# Editing a nanobody against a glutathione S-transferase-like protein

The target is a glutathione S-transferase-like protein from Sphingomonadaceae.

Target sequence: MIEAFRPVLYLKSTCPHCLKLRIFLLEAGLLERFDQRIFTQGDDAEAAIRADLAAHFDKVTFPAVQYEPGRFMKDSDAIIAHYAAVAGVDVEGLPIFAAYAQGVLPKYMETRRELTALKQDA

Starting nanobody, numbered sequentially along the chain: QVQLVESGGGLVQAGGSLRLSCAASGITISTYRMAWYRQDPGKQRALVARINIGGPTKYDDSVKGRFTISRDNAKNTVHLQMNSLKPEDTAVYYCNAYNFFGEEDYWGQGTQVTVSS

The predicted pose of the binder on its target:
Amino acid sequence: MIEAFRPVLYLKSTCPHCLKLRIFLLEAGLLERFDQRIFTQGDDAEAAIRADLAAHFDKVTFPAVQYEPGRFMKDSDAIIAHYAAVAGVDVEGLPIFAAYAQGVLPKYMETRRELTALKQDA
Amino acid sequence: QVQLVESGGGLVQAGGSLRLSCAASGITISTYRMAWYRQDPGKQRALVARINIGGPTKYDDSVKGRFTISRDNAKNTVHLQMNSLKPEDTAVYYCNAYNFFGEEDYWGQGTQVTVSS
Repeated sequence: MIEAFRPVLYLKSTCPHCLKLRIFLLEAGLLERFDQRIFTQGDDAEAAIRADLAAHFDKVTFPAVQYEPGRFMKDSDAIIAHYAAVAGVDVEGLPIFAAYAQGVLPKYMETRRELTALKQDA
Repeated sequence: QVQLVESGGGLVQAGGSLRLSCAASGITISTYRMAWYRQDPGKQRALVARINIGGPTKYDDSVKGRFTISRDNAKNTVHLQMNSLKPEDTAVYYCNAYNFFGEEDYWGQGTQVTVSS
């Protein structure tokens, strides 16, 4: 049996956009098709993960995916759109994903912006 | 800046066909739900057809089997093939781009479709 290429996710454990992608893939039933490279800031895996991506991108951001051998993409929304199209998944038909992507995440990002503004004023 | 520019409208006899096109700039439509809406005088815009990010489509019942929405992500365009046109299809048709991941909702300026009996 010839094994098909398994795409590789590159994730930062505390990244809210990485979580958005992971929730989408899990609820769509796609997450099990991926190998995952996950790091927490400062752990032993961070340098190797960043080095792997730096060979393919001028600016390393998370999440990223190697979707084919030697072929990479980044930006959580672009990755979600890609796999939704490949798998025929209606993104708007995923209620847990929608609760995070349209509810929790925007509020978290707004709160972060407000906190940053308060610290600069202080 | 984001622009959606519709084309392909005009005057056509009943039973005829038109192909509407919407060229997008300032966004990459692959991450957007794309749609065509129509507006009759004095009424709110009504959905005619939409195509979601993953490819699923939805049509108003009055156009099922006659209209087909499609997208070309490489050319950053969306189309509405309108066959078997009826006088009731006369309206201004608008291209719409909605970003499910955010609160981005963009509209074209509209193109007139007039179907004569």

All structures and binding outcomes here are computed predictions rather than measurements.

## Variant 1: E103R

Q: The binder's Glu103, in CDR3, has no steady contact with the target. What does arginine do there?

A: Computed binding goes up, and this variant becomes the parent, the design that receives the next edit. Arg103 rests against the target's Gln102, probably because its longer side chain bridges the gap.

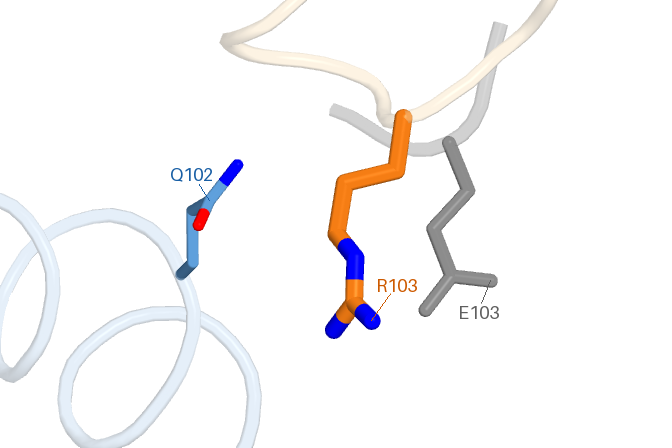
E103R beside the target's Gln102, with the old side chain gray, the new one orange and target residues blue. In every panel, a dashed line is a polar contact in that particular model; only those that persist from model to model count as bonds in the text.

## Variant 2: N52Y

Q: In CDR2, the binder's Asn52 hydrogen-bonds to the target's Asp90. How does tyrosine compare?

A: The score is essentially unchanged, so the parent stays. Tyr52 lies against the target's Asp90 and Glu92, and this added packing may offset the lost hydrogen bond.

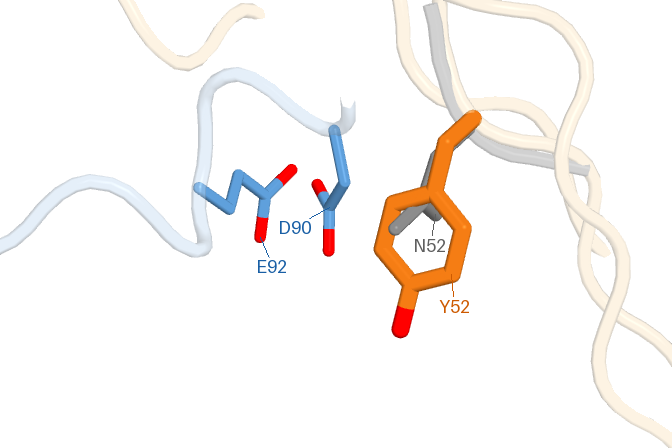
N52Y with the target's Asp90 and Glu92.

## Variant 3: F100D

Q: Phe100 in the binder's CDR3 touches the target's Val91, Glu92, Phe97, Ala98 and Gln102, and its backbone hydrogen-bonds to Gln102. What follows from aspartate?

A: Computed binding goes down sharply, and no reliable complex emerges. Aspartate probably suits this site poorly, bringing negative charge to a largely nonpolar patch next to the target's Glu92.

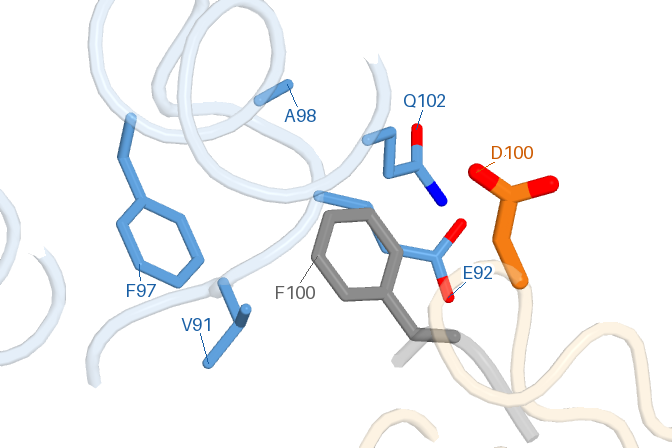
F100D overlaid on the parent's pose, with the target's Val91, Glu92, Phe97, Ala98 and Gln102.

## Variant 4: R33H

Q: The binder's Arg33, in CDR1, lies against the target's Glu92 and forms a salt bridge with it. What happens with histidine?

A: The variant is far inferior by the score, and its placement is uncertain. Shorter and mostly uncharged, histidine is likely a poor partner for the glutamate.

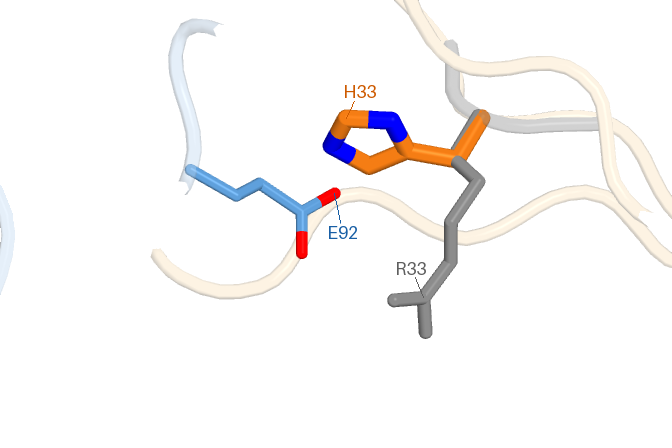
R33H overlaid on the parent's pose, with the target's Glu92.

## Variant 5: F100A

Q: The parent's Phe100 covers the target patch around Val91, Phe97 and Ala98. How does alanine fare?

A: Computed binding goes far down, with no dependable pose. Alanine adds no charge, so losing the ring's broad nonpolar surface seems damaging in itself.

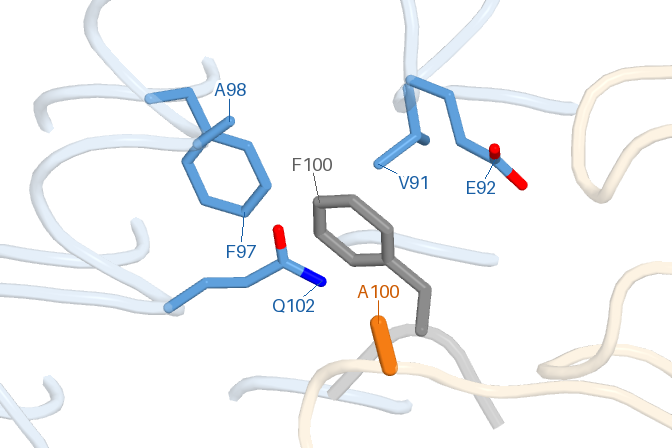
F100A overlaid on the parent's pose, with the target's Val91, Glu92, Phe97, Ala98 and Gln102.

## Variant 6: F101E

Q: Next along CDR3, the binder's Phe101 sits against the target's Asp77, Ile80 and Phe97. What does glutamate do?

A: By the score it is much inferior, and the binder finds no clear position. The edit removes a ring from nonpolar neighbors and may add repulsion from the target's Asp77.

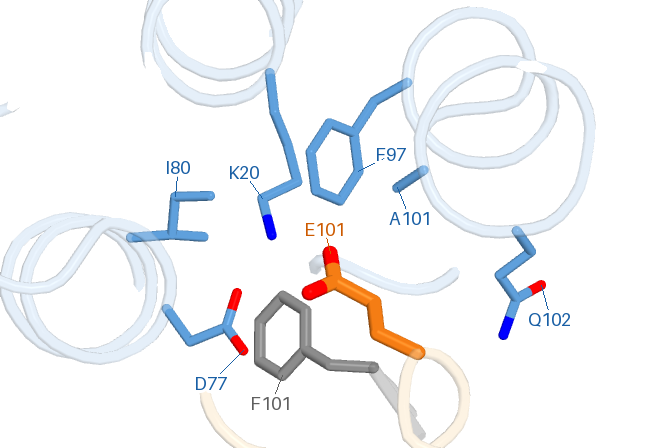
F101E overlaid on the parent's pose, with target residues including Lys20, Asp77, Ile80 and Phe97.

## Variant 7: F101L

Q: What if leucine replaces the binder's Phe101 beside the target's Asp77, Ile80 and Phe97?

A: Computed binding goes down steeply, leaving the arrangement in doubt. Leucine is nonpolar too, which suggests that the site also needs the size or flat shape of a ring.

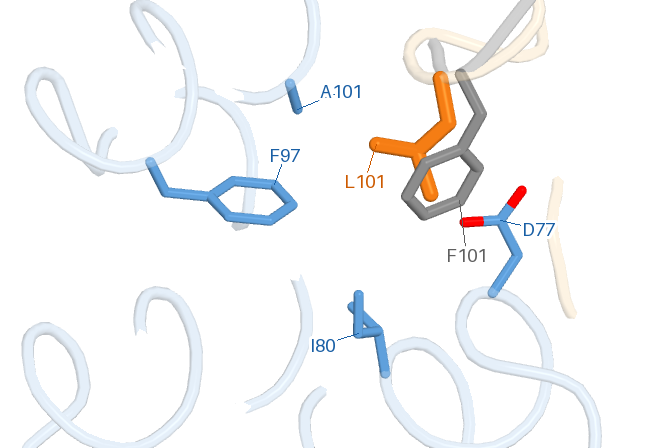
F101L with the target's Asp77, Ile80, Phe97 and Ala101.

## Variant 8: F101Y

Q: And what if that binder phenylalanine, touching the target's Asp77, Ile80 and Phe97, becomes tyrosine?

A: Computed binding goes up markedly, making this the new parent. Tyr101 keeps the target's Asp77 and Phe97, gives up Ile80, and gains Lys20 and Ala101. The ring probably preserves the packing while the hydroxyl suits the site's charged edge, although no specific hydrogen bond is seen.

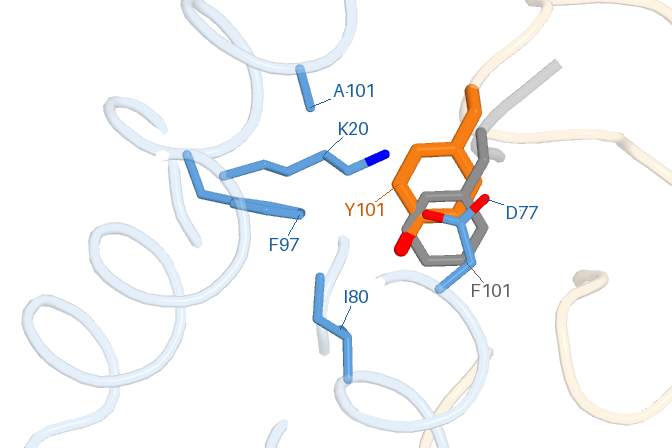
F101Y with the target's Lys20, Asp77, Ile80, Phe97 and Ala101.

## Variant 9: R103T

Q: The parent's Arg103 leans on the target's Gln102. How does threonine perform?

A: It is far inferior by the score and gives no trustworthy pose. Threonine may be too short to reach, but that cannot be the whole explanation, since the starting design docks without a contact here.

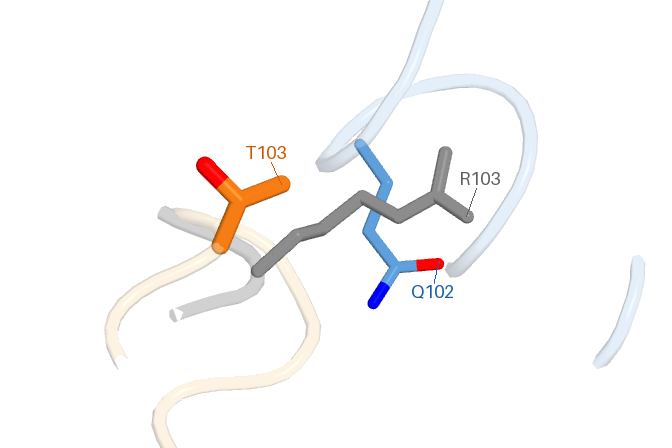
R103T overlaid on the parent's pose, with the target's Gln102.

## Variant 10: P56A/Y101F

Q: The binder's Pro56, in CDR2, touches the target's Asp90, while its Tyr101 meets the target's Lys20, Asp77, Phe97 and Ala101. What do alanine and phenylalanine do together?

A: Computed binding goes down heavily, and the complex is poorly defined. Y101F undoes an earlier gain. Yet this sequence differs from variant 1 only at position 56, so losing proline appears to carry its own cost.

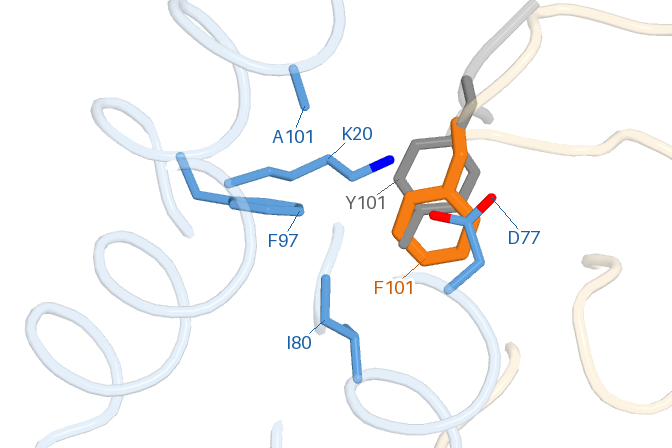
The Y101F edit with the target's Lys20, Asp77, Ile80, Phe97 and Ala101.

## Variant 11: R33T

Q: The parent's Arg33 pairs with the target's Glu92. What comes of threonine?

A: The score marks it as much inferior, with no settled binding position. Like histidine, threonine lacks the length and steady positive charge that this glutamate seems to favor.

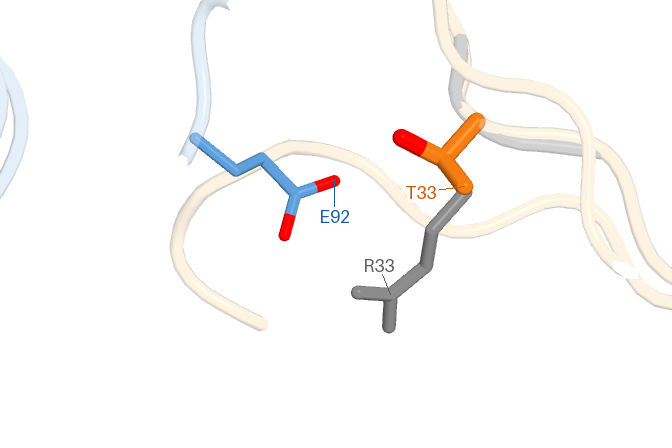
R33T overlaid on the parent's pose, with the target's Glu92.

## Variant 12: P56K

Q: The binder's Pro56 rests on the target's Asp90. What is the effect of lysine?

A: Computed binding goes down sharply, and the pose becomes unreliable. A nearby acid does not guarantee a useful salt bridge. As with alanine, CDR2 may miss the rigid shape that proline imposes.

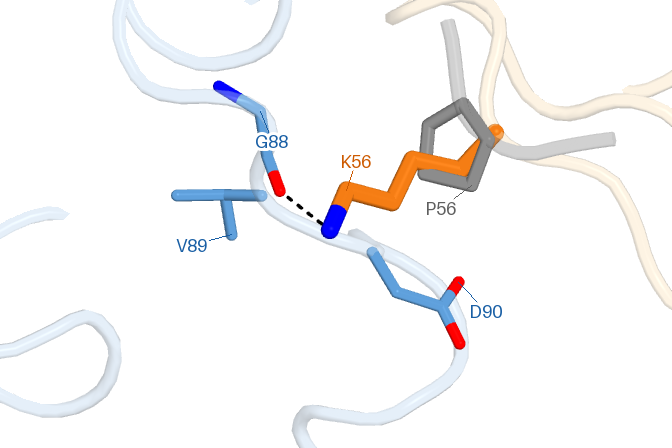
P56K with the target's Gly88, Val89 and Asp90.

## Variant 13: R33K/N52S

Q: The binder's Arg33 forms a salt bridge with the target's Glu92, and its Asn52 hydrogen-bonds to the target's Asp90. How do lysine and serine fare as a pair?

A: The variant is superior by the score and becomes the parent. Lys33 still touches the target's Glu92, without the salt bridge. Ser52 lies against the target's Asp90 and hydrogen-bonds to Glu92 and the Val91 backbone.

Elsewhere, the binder's Arg50 gains a salt bridge to the target's Asp90, and its Ile53 gains packing and a backbone hydrogen bond with the target's Glu92. The binder's Phe100 loses the target's Val91. A smaller residue at 52 may let CDR2 settle closer to this acidic loop, but neither edit is tested alone, so the credit belongs to the pair.

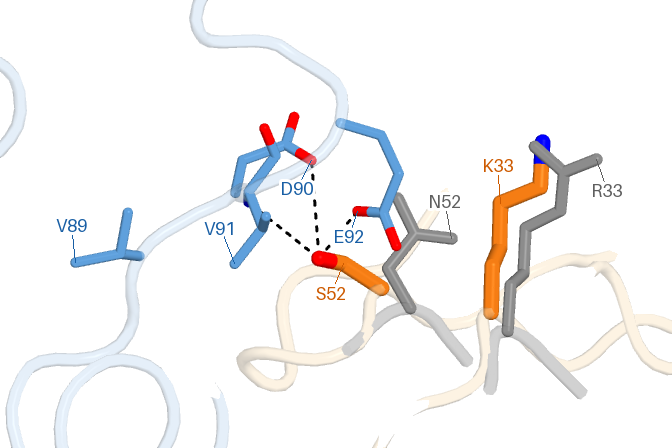
R33K/N52S with the target's Val89, Asp90, Val91 and Glu92.

## Variant 14: Y101F/R103Y

Q: The parent's Tyr101 contacts the target's Lys20, Asp77, Phe97 and Ala101, and its Arg103 contacts the target's Gln102. What happens with phenylalanine and tyrosine, respectively?

A: Computed binding goes far down. Phe101 touches the target's Lys20, Asp77, Ile80 and Phe97, while Tyr103 only grazes the target's Pro106. Losing the hydroxyl at 101 and the Gln102 contact at 103 could both contribute.

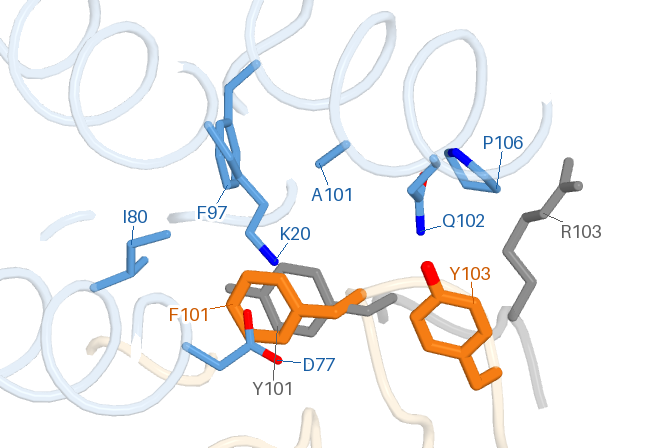
Y101F/R103Y with target residues including Lys20, Asp77, Phe97, Gln102 and Pro106.

## Variant 15: G54N

Q: Gly54 in the binder's CDR2 brushes the target's Ala84, Ala85, Gly88, Val89 and Val91. What does asparagine change?

A: The result is far inferior by the score, with no convincing pose. Light contact with so many neighbors may mean that there is no room for a side chain.

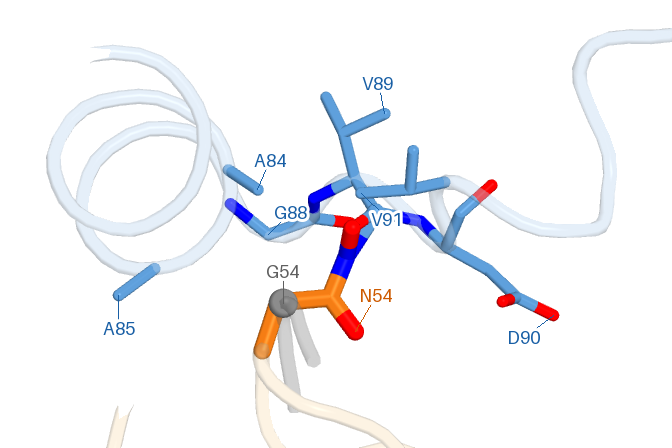
G54N with the target's Ala84, Ala85 and Gly88 through Val91.

## Variant 16: Y98S

Q: In the parent, CDR3's Tyr98 makes only faint contact with the target's Gln102. How does serine compare?

A: Computed binding goes down. Ser98 has no steady target contact. The binder's Phe100 regains the target's Val91, but its Ile53 loses Val91 and both its packing and hydrogen bond with the target's Glu92. The tyrosine may therefore help position the binding loops.

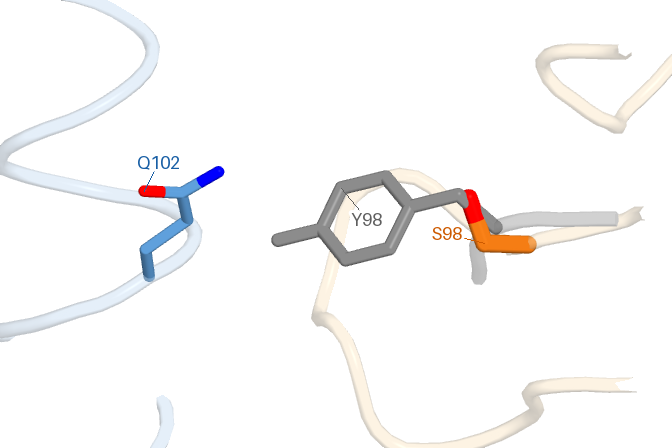
Y98S with the target's Gln102.

## Variant 17: Y101F

Q: The parent's Tyr101 lies among the target's Lys20, Asp77, Phe97 and Ala101. What does phenylalanine do as the sole edit?

A: It is inferior by the score. Phe101 exchanges the target's Lys20 and Ala101 for Ile80, and the binder's Phe100 regains the target's Val91. This supports a role for the hydroxyl and suggests that R103Y accounts for the steeper fall of variant 14.

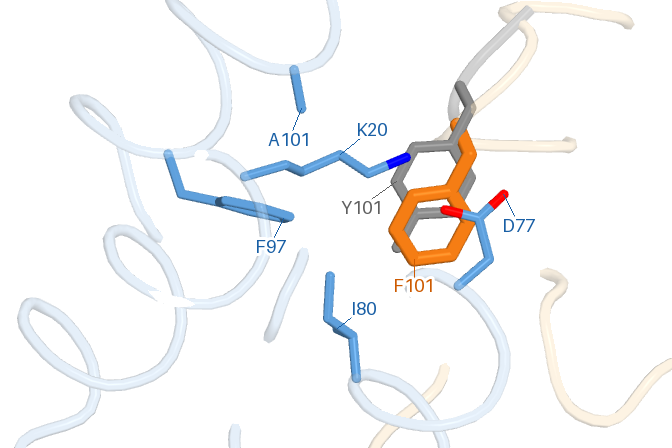
Y101F with the target's Lys20, Asp77, Ile80, Phe97 and Ala101.

## Variant 18: I53F/Y101F

Q: The binder's Ile53, in CDR2, touches the target's Ala81, Val91 and Glu92, with a backbone hydrogen bond to Glu92. Its Tyr101 meets the target's Lys20, Asp77, Phe97 and Ala101. What if both become phenylalanine?

A: Computed binding goes down greatly. Phe53 touches the target's Ile80, Ala81, Ala84 and Val91 but loses Glu92, and Phe101 touches only the target's Asp77 and Ile80. The binder's Ser52 loses its packing and hydrogen bonds, which a Lys33 salt bridge to the target's Glu92 and renewed Phe100 contact with the target's Val91 do not offset. Since Y101F alone costs less, the bulky ring at 53 probably displaces CDR2.

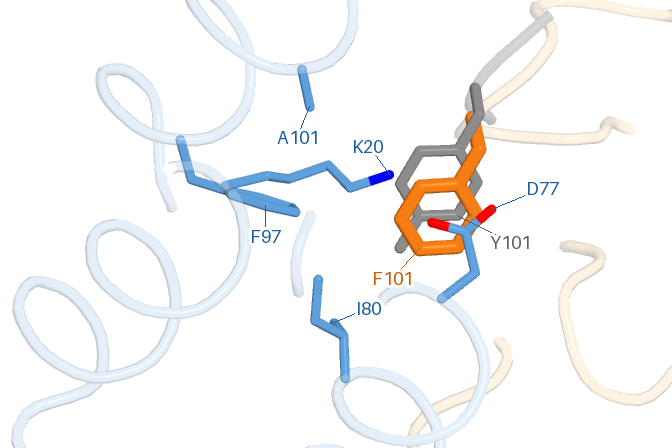
The Y101F edit with the target's Lys20, Asp77, Ile80, Phe97 and Ala101.

## Variant 19: G54K

Q: The binder's Gly54 skims the target's Ala84, Ala85, Gly88, Val89 and Val91. What does lysine do?

A: By the score the variant is much inferior, and its docking is uncertain. Together with asparagine, this suggests that the position needs glycine's small size or backbone freedom.

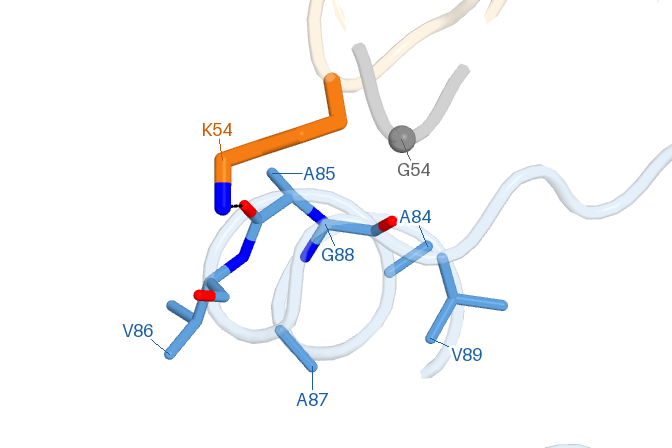
G54K with the target's Ala84 through Val89.

## The resulting design

Variant 13 is the best overall, carrying R33K/N52S/F101Y/E103R. It is far superior to the start by the score, and its interface is predicted with confidence.

Final sequence: QVQLVESGGGLVQAGGSLRLSCAASGITISTYKMAWYRQDPGKQRALVARISIGGPTKYDDSVKGRFTISRDNAKNTVHLQMNSLKPEDTAVYYCNAYNFYGREDYWGQGTQVTVSS

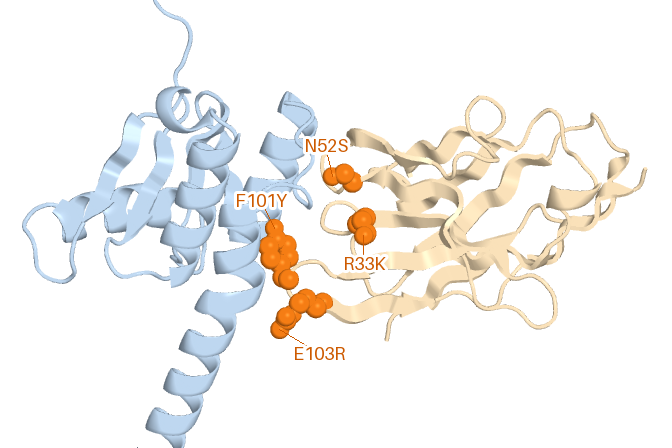
The final complex, with the target pale blue, the binder pale orange and side chains that differ from the start as orange spheres.

## What the target wants from a binder

On the target's helices, the predictions favor two aromatic CDR3 residues. The binder's Phe100 covers the patch around the target's Phe97 and Ala98, and its Tyr101 extends toward the target's Lys20 and Asp77. Beside them, the binder does best with a long arginine at 103 reaching the target's Gln102, and with Tyr98 as a likely support.

At the target's acidic Asp90–Glu92 loop, the predictions favor a long, basic residue at binder position 33, with lysine there and serine at 52 as the best pairing tried. The binder's Arg50 supplies a salt bridge, while its Ile53, Gly54 and Pro56 appear to keep CDR2 closely fitted.

The predictions disfavor small or acidic replacements for the CDR3 rings, leucine at 101, histidine or threonine at 33, and threonine or tyrosine at 103. They also weigh against extra bulk at 53 or 54 and against replacing the proline at 56.